The target is Peptidase E: MRVLLTSAGLETEEIKTCFVEMAGKDMSAVKALFIPTAAIDADAVEVLPKCMKDLLKCGILDQHIDVFDLHAGMEFEKLQQYDVVYLCGGSTRYLLERINATKFDQSLMAYINHNGLVLGVSAGSIIFANNLENNIGLIDTKLDVHCSSGERRGKLTVPLKNHIKLTNTSALVIRDLSDDIEIIGE

The starting design is a 67-residue minibinder: LSKRQRRVEEKTRLRKRKLYRQFFKALDNASKADKKQVIKDFVKDKKGIDDKAKREMKKAKEIDANE

Predicted structure:
């Protein structure tokens, strides 16, 4: 599987390089699904252009980025047409409410299990952890973001400890839930 | 979903796509003093689209139930 959970997105060359390597193809040919749904207040909305620029700076073409605000669900077959699903930050509660109400949780888990690439930012990372009861159920740990200090870089032991901390310059890389979960950055 | 309900979803998708694209352009072109107002207008307009989508979907489901 290819899941990259970040606190603040592609903030460093190390995280950006990891994302590009996980995509594994010419970035100009990458089709991206951009999900801004968590951004419902002014502060989160103000960050959305930076989220879009994260993808553009990696070489993804603007015309290959679809904006999808979870006003409805998306079937797994259509979701598979995207090389990456990018989940922006904002309200974790609202994002999970929309995901569950539209049954997008089912399509998103199928996408991940069929080697879809997911990039999470802030709330878009937390939905995969067990912070809230209605979470996606990918990892059985709490995930803190925007921490002043975080987990030491390197491979993590499974089962994961109860609480994982990310700084704005670190990320959690999930390649295999049983033996390939790694912290990159600091 | 019925054909009527799918049409509501597609209209909402197109309204949302237009809203976000216009917002990104407006924010890029805004002076520092105007950025707060651009963001406030976006939040209001997004809520308007979401509320309209709920009303249209409710009406579509009521019509479908009577057919």
């Amino acid at each position: 599987m290819r899941v990259l959970l970040t606190s603040a997105g592609l903030e460093t060359e190390e995280i950006k390089t990891c994302f590009v390597e996980m995509a594994g193809k010419d970035m100009s040919a990458v089709k991206a699904l951009f999900i801004p749904t968590a951004a419902i207040d002014a502060d989160a909305v103000e960050v959305l252009p930076k989220c879009m620029k994260d993808l553009l700076k990696c070489g993804i073409l603007d015309q290959h980025i679809d904006v999808f605000d979870l006003h409805a669900g998306m079937e797994f077959e259509k979701l598979q047409q995207y090389d990456v699903v990018y989940l922006c930050g904002g309200s974790t509660r609202y994002l999970l409410e929309r995901i569950n109400a539209t049954k997008f949780d089912q399509s998103l888990m199928a996408y991940i299990n069929h080697n879809g690439l997911v990039l999470g930012v802030s709330a878009g990372s937390i939905i995969f952890a067990n912070n809230l009861e209605n979470n996606i159920g990918l990892i059985d740990t709490k995930l803190d973001v925007h921490c002043s200090s975080g987990e030491r870089r390197g491979k993590l032991t499974v089962p994961l400890k109860n609480h994982i901390k990310l700084t704005n310059t670190s990320a959690l890389v999930i390649r295999d839930l049983s033996d390939d979960i790694e912290i990159i950055g600091e | 979903l019925s054909k009527r309900q799918r049409r509501v979803e597609e209209k909402t998708r197109l309204r949302k796509r237009k809203l976000y694209r216009q917002f990104f352009k407006a924010l890029d072109n805004a002076s520092k003093a105007d950025k707060k107002q651009v963001i406030k207008d976006f939040v209001k307009d997004k809520k308007g689209i979401d509320d309209k989508a709920k009303r249209e979907m409710k009406k579509a489901k009521e019509i479908d139930a009577n057919e």

The site on the target combines a helical stretch, including Ala42, Val45, Leu48, Pro49 and Met52, with a strand from Ile65 to Phe68 and a loop bearing Asp69, His71 and Ala72. Two binder helices face this surface. Every structure and outcome below is a computed prediction, and none is a laboratory measurement. Each trial is compared with the parent sequence, the best design up to that point.

## Trial 1: A53F

Binder Ala53, in the second helix, has no steady contact with the target. Does A53F reduce predicted binding?

Result: No, it increases it. Phe53 rests against target His71, probably because its ring spans a gap that a methyl group cannot. Binder Arg13 loses its contact with His71, while binder Arg17 gains a hydrogen bond to the backbone of target Ile65. A53F is carried forward.

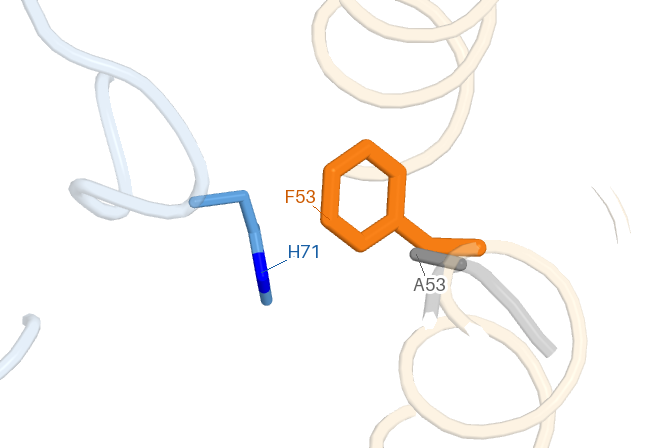
A53F beside target His71, with the old side chain in gray, the new one in orange and the target's residues in blue. Here and below, any dashes link polar atoms that lie close in one sampled model; only those that persist from model to model count as bonds in the text.

## Trial 2: E9T and R13K

In the binder's first helix, Glu9 touches target Ala72, and Arg13 sits near the like charge of target Lys78. Is the E9T and R13K variant predicted to be a stronger or weaker binder than the parent sequence?

Result: Neither, it is about on par. Thr9 touches Ala72 and makes a backbone hydrogen bond to target His71, while Lys13 leaves a positive charge near Lys78. The local chemistry seems little changed, and neither replacement is kept.

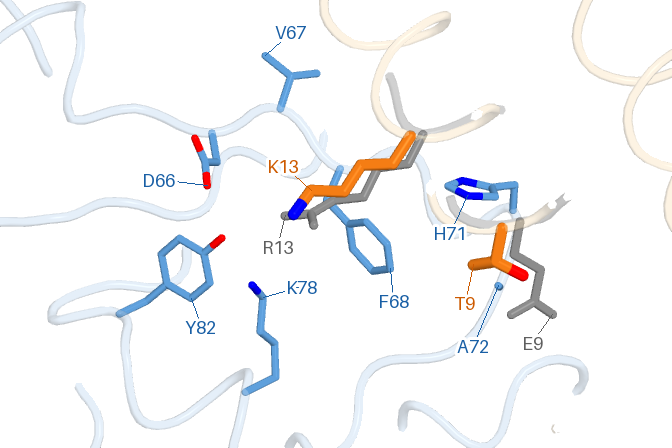
E9T and R13K near target Phe68, His71, Ala72 and Lys78.

## Trial 3: E9F and I39R

Binder Glu9 meets target Ala72, and Ile39, in the binder's second helix, lies against target Ala42 and Glu46. Could E9F with I39R give a tighter modelled hold?

Result: No, a far looser one. Phe9 contacts target Phe68, His71 and Ala72. Arg39 touches target Ala42, Val45 and Glu46 and hydrogen-bonds to the Ala42 backbone. However, binder Arg17, Tyr20 and Phe24 each lose a contact. The bulkier residues may unsettle the central interface, though their effects cannot be separated here.

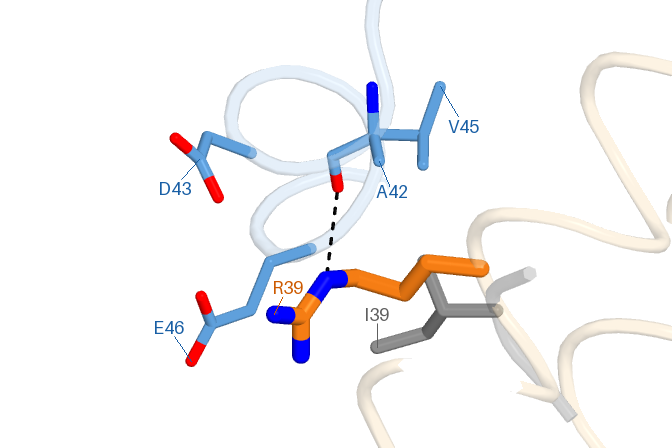
I39R beside target Ala42, Asp43, Val45 and Glu46.

## Trial 4: F42D and K46Y

In the binder's second helix, Phe42 covers target Val45, and Lys46 forms a salt bridge with target Asp69. Is the binder expected to bind better with F42D and K46Y?

Result: No, far worse. The binder cannot be placed reliably, so its new contacts are unknown. Putting a carboxylate beside a nonpolar valine and removing a charge pair could each contribute.

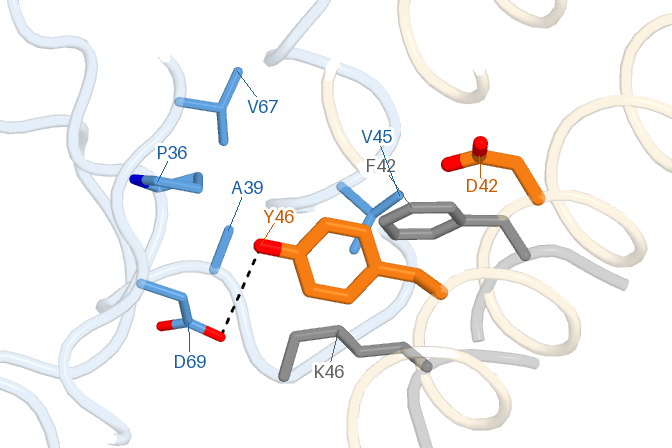
F42D and K46Y with target Pro36, Val45, Val67 and Asp69.

## Trial 5: E10Y and Y20V

In the binder's first helix, Glu10 grazes target Lys78, while Tyr20 nestles among target Pro36, Leu48, Val67 and Asp69. What happens to predicted binding in the E10Y and Y20V variant?

Result: It likely goes down sharply. Tyr10 finds no lasting partner, and Val20 reaches only Val67. A plausible cause is that valine leaves much of the tyrosine's space empty, although the pair does not isolate that replacement.

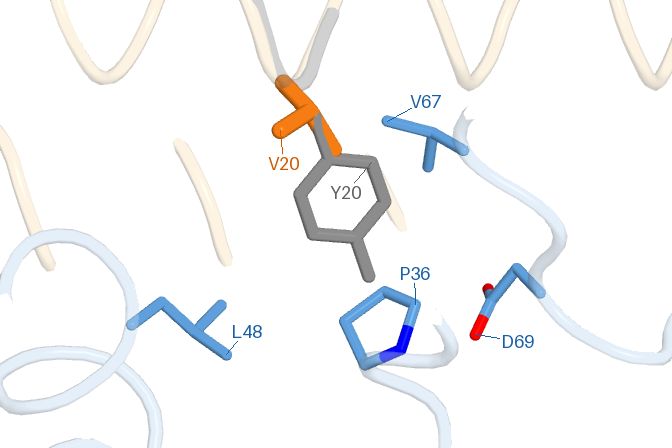
Y20V among target Pro36, Leu48, Val67 and Asp69.

## Trial 6: R17H

Binder Arg17, in the first helix, makes a salt bridge with target Asp66 and a hydrogen bond to the backbone of target Ile65. Does R17H reduce computed binding?

Result: No, it increases it. His17 lies against target Asp66 and Val67 and hydrogen-bonds to the Val67 backbone. Elsewhere, binder Glu10 pairs with target Lys78, binder Arg13 regains target His71, and binder Tyr20 hydrogen-bonds to target Asp69. The compact ring may let the helix settle better along the strand, outweighing the lost salt bridge. R17H joins the parent sequence.

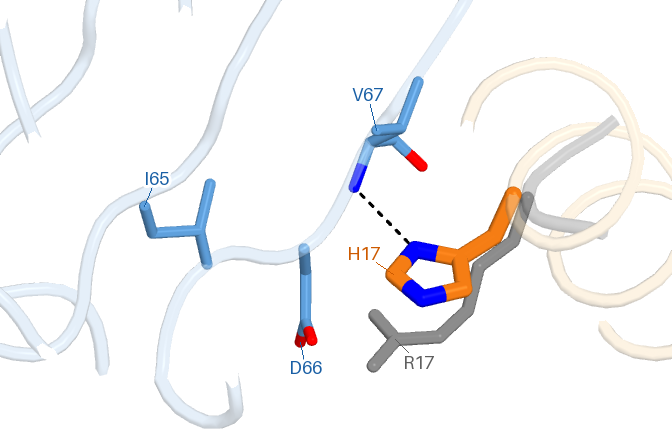
R17H beside target Ile65, Asp66 and Val67.

## Trial 7: F53E

Binder Phe53 leans on target His71. Is the F53E variant a stronger or weaker predicted binder than the parent sequence?

Result: Weaker. Glu53 makes no stable contact with the target. Like alanine, it lacks a ring to offer His71, which probably explains the decline. Phe53 stays.

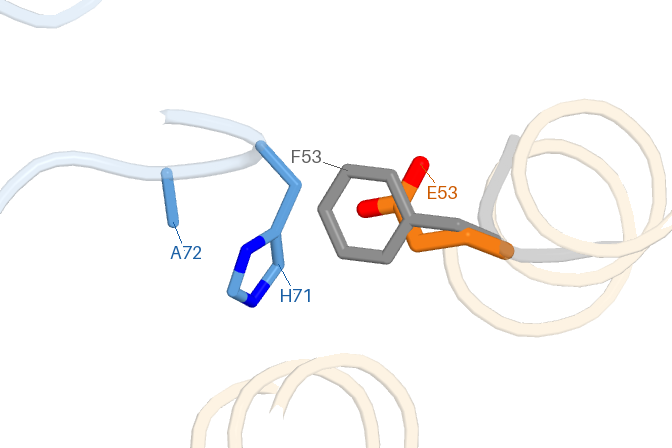
F53E near target His71 and Ala72.

## Trial 8: Y20K

Binder Tyr20 contacts target Pro36, Leu48 and Val67, and both touches and hydrogen-bonds to target Asp69. Could Y20K give the binder a tighter predicted hold?

Result: No, a much looser one, with no dependable bound arrangement. Lysine could in principle pair with Asp69, but a flexible, charged chain is probably a poor substitute for a broad ring among mostly nonpolar neighbours. This single replacement shows that position 20 matters in its own right.

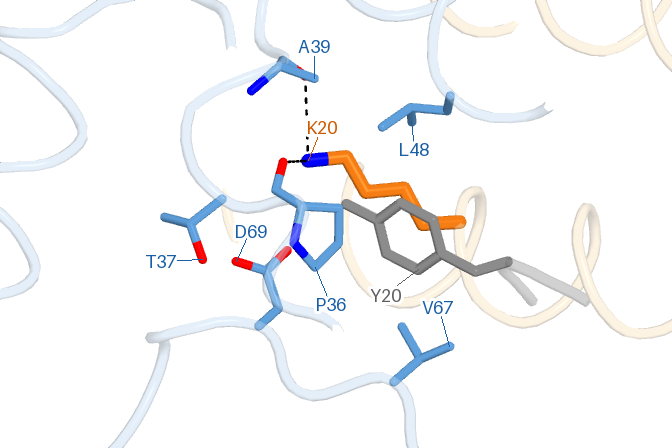
Y20K with target Pro36, Leu48, Val67 and Asp69.

## Trial 9: T12H and H17Q

In the binder's first helix, Thr12 touches target His71, and His17 lies along target Asp66 and Val67. Is modelled binding better with T12H and H17Q?

Result: No, far worse. His12 still meets His71, and Gln17 keeps the Asp66 contact and the hydrogen bond to the Val67 backbone, though it no longer packs against Val67. Binder Glu9 and Arg13 lose interactions with His71, and binder Glu10 loses its salt bridge. The helix may shift against the target's loop, but either replacement could be responsible.

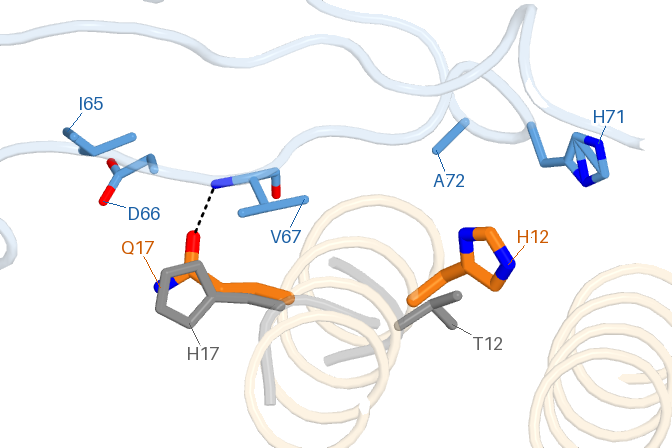
T12H and H17Q near target Asp66, Val67 and His71.

## Trial 10: E10L and F42D

Binder Glu10 forms a salt bridge with target Lys78, and binder Phe42 covers target Val45. What happens to computed binding in the E10L and F42D variant?

Result: It likely falls steeply. Leu10 has no steady partner, Asp42 only brushes Val45, and binder His17 loses its packing against the strand. Both variants containing F42D fare badly, which suggests that Val45 needs a nonpolar neighbour, although neither tests F42D alone.

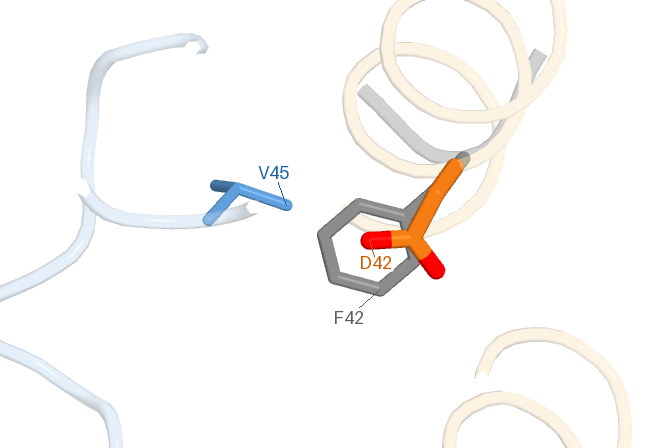
F42D beside target Val45.

## Trial 11: R21K and L27M

In the first helix, binder Arg21 touches target Met52, forms a salt bridge with target Asp62, and hydrogen-bonds to the target backbone at Asp62 and Ile65. Binder Leu27 meets target Glu46 and Pro49. Do R21K and L27M reduce predicted binding?

Result: No, they increase it. Lys21 keeps the polar interactions without touching Met52, and Met27 keeps leucine's partners. Binder Phe23 gains target Pro49, and binder Arg13 adds a backbone hydrogen bond to target His71, while binder His17 and Tyr20 each lose an interaction. These mixed changes do not clearly explain the gain or assign it to either replacement. Both are carried forward.

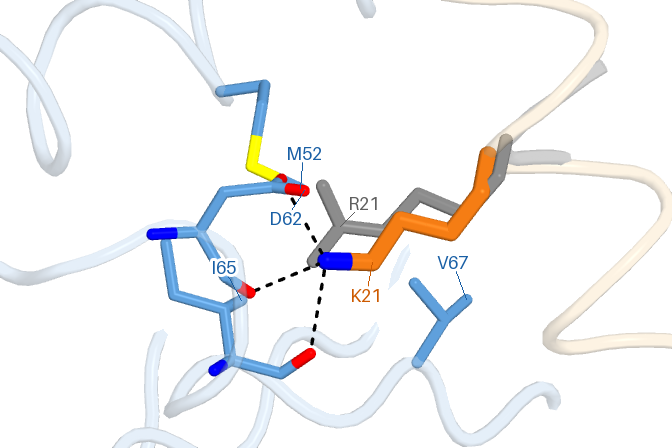
R21K among target Met52, Asp62, Ile65 and Val67.

## Trial 12: R6Y

Binder Arg6, early in the first helix, has no regular partner on the target. Is the R6Y variant expected to be a stronger or weaker binder than the parent sequence?

Result: Neither, it is about level. Tyr6 only skims target Glu75, so the position probably lies too far toward the edge to contribute much. Arg6 stays.

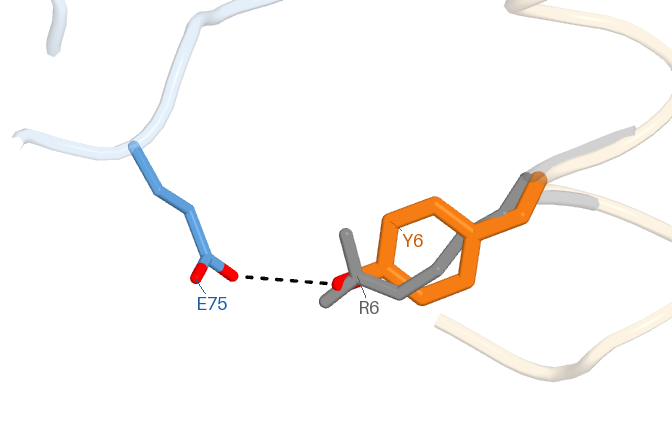
R6Y near target Glu75.

## Trial 13: I39V

Binder Ile39 sits against target Ala42, Val45 and Glu46. Could I39V tighten the modelled hold on the target?

Result: No, the hold stays similar. Val39 reaches the same residues, suggesting that a smaller branched, nonpolar side chain is enough here. The parent sequence is unchanged.

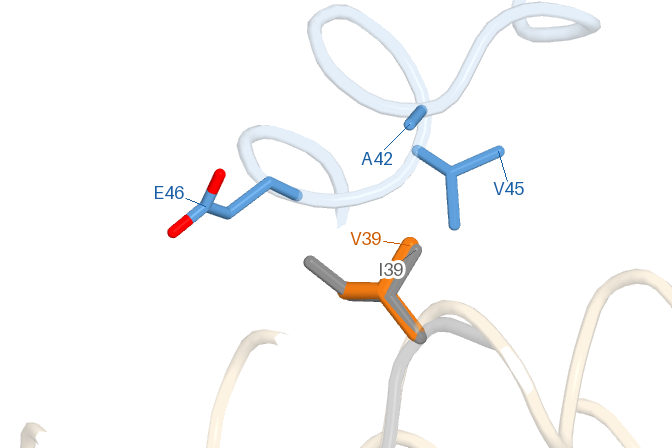
I39V beside target Ala42, Val45 and Glu46.

## Trial 14: F53H

The ring of binder Phe53 contacts target His71. Is the binder predicted to bind better with F53H?

Result: No, about the same. His53 makes only glancing contact with His71, so close packing alone does not account for the preferences at this position. Having a flat ring there may be sufficient. The replacement is not kept.

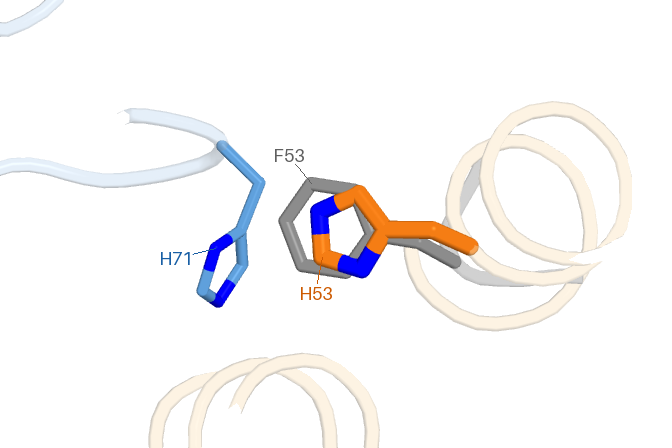
F53H beside target His71.

## Trial 15: F53Y

F53Y adds a hydroxyl to the binder ring that rests on target His71. What happens to predicted binding in this variant?

Result: It likely stays put. Tyr53 preserves the ring contact, although binder Arg13 loses its backbone hydrogen bond to His71. The hydroxyl appears to add little, and Phe53 remains.

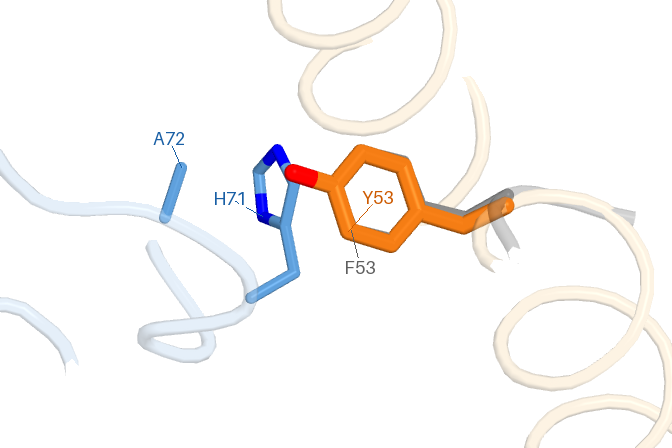
F53Y near target His71 and Ala72.

## Trial 16: K16T and F42L

Binder Lys16, in the first helix, lies against target Asp69 and forms a salt bridge with it. Binder Phe42 touches target Val45. Do K16T and F42L reduce computed binding?

Result: No, binding holds. Thr16 touches Asp69 without the salt bridge, and Leu42 still covers Val45. Target His71 loses interactions with binder Glu9 and Arg13 but gains a hydrogen bond with binder Asp50. Leucine seems to supply enough nonpolar surface, and binder Lys46 may suffice as a charge partner for Asp69. Neither replacement is adopted.

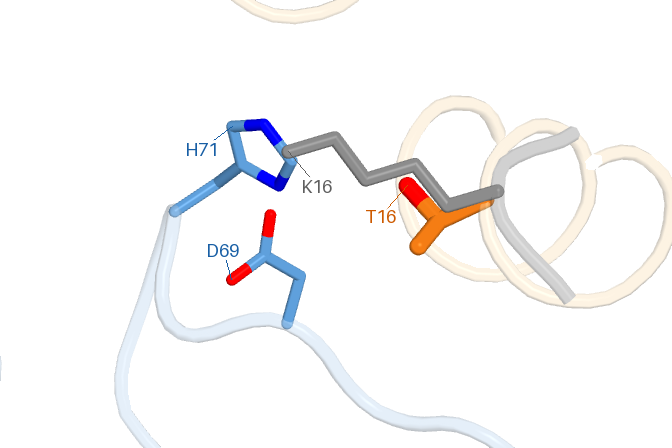
K16T near target Asp69 and His71.

## Trial 17: F24M and D28E

In the binder's first helix, Phe24 sits among target Phe34, Leu48, Pro49 and Met52, and Asp28 forms a salt bridge with target Lys53. Is the F24M and D28E variant a stronger or weaker predicted binder than the parent sequence?

Result: Neither, it is roughly on par. Met24 reaches the same nonpolar residues, Glu28 scarcely meets Lys53, and binder Tyr20 regains its hydrogen bond to target Asp69. Flexible methionine apparently can stand in for the ring. The parent sequence is retained.

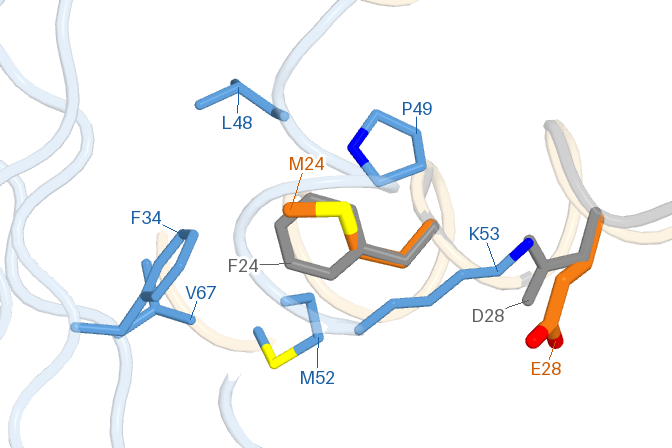
F24M and D28E with target Phe34, Leu48, Pro49, Met52 and Lys53.

## Trial 18: E9F

Binder Glu9 touches target Ala72 and makes a backbone hydrogen bond to target His71. Could E9F alone give a tighter predicted hold?

Result: No, a looser one. Phe9 keeps the Ala72 contact but loses the hydrogen bond. That bond is present with Phe9 in trial 3, so its loss may not be the whole explanation. Since a variant with threonine here holds up, a bulky ring may simply fit poorly beside the loop. Glu9 stays.

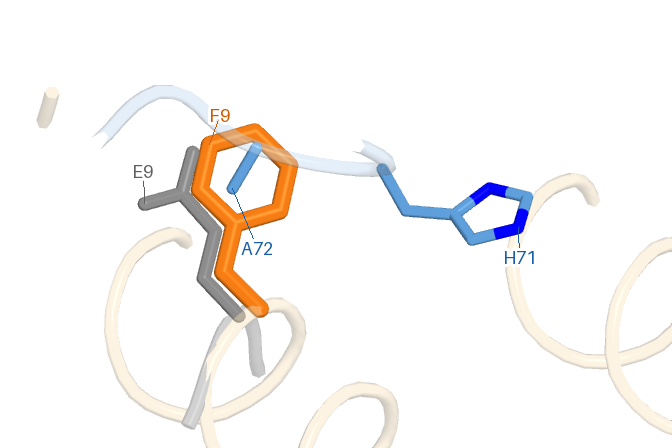
E9F beside target His71 and Ala72.

## What the target favors

The best design is the variant from trial 11. It carries R17H, R21K, L27M and A53F, and is predicted to bind far better than the start.

Its sequence is: LSKRQRRVEEKTRLRKHKLYKQFFKAMDNASKADKKQVIKDFVKDKKGIDDKFKREMKKAKEIDANE

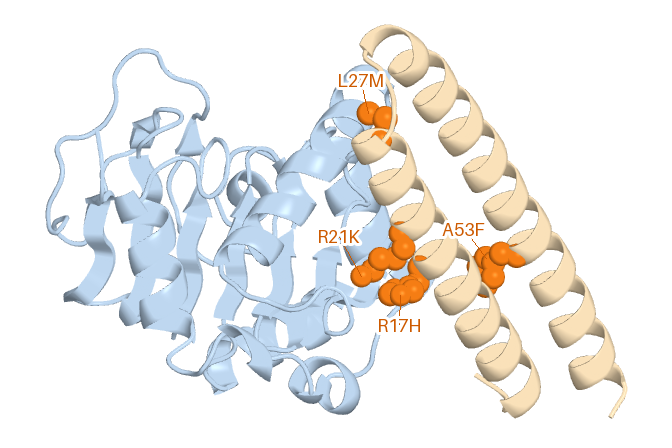
The whole final complex, with the target in pale blue, the binder in pale orange and the side chains that differ from the start as orange spheres.

The predictions favor a largely nonpolar center. Binder Tyr20 is the clearest requirement, setting its ring among target Pro36, Leu48, Val67 and Asp69. Around it, the binder accepts Phe or Met at 24, Ile or Val at 39, and Phe or Leu at 42, while binder Phe23 and Met27 help cover the target's helical stretch. Binder position 53, opposite target His71, does best with a ring, whether Phe, Tyr or His.

Along the target's strand and nearby loops, the favored contacts are more polar. Histidine is preferred to arginine at binder position 17, where it hydrogen-bonds to the target backbone. Binder Lys21, favored together with Met27, pairs with target Asp62, and binder Lys46 pairs with target Asp69. The salt bridges from binder positions 16 and 28 appear dispensable.

In the binder, the predictions argue against lysine at 20, glutamate or alanine at 53, and phenylalanine at 9. With less certainty, because they appear only in pairs, they also discourage valine at 20, aspartate at 42, arginine at 39, tyrosine at 46, and T12H combined with H17Q.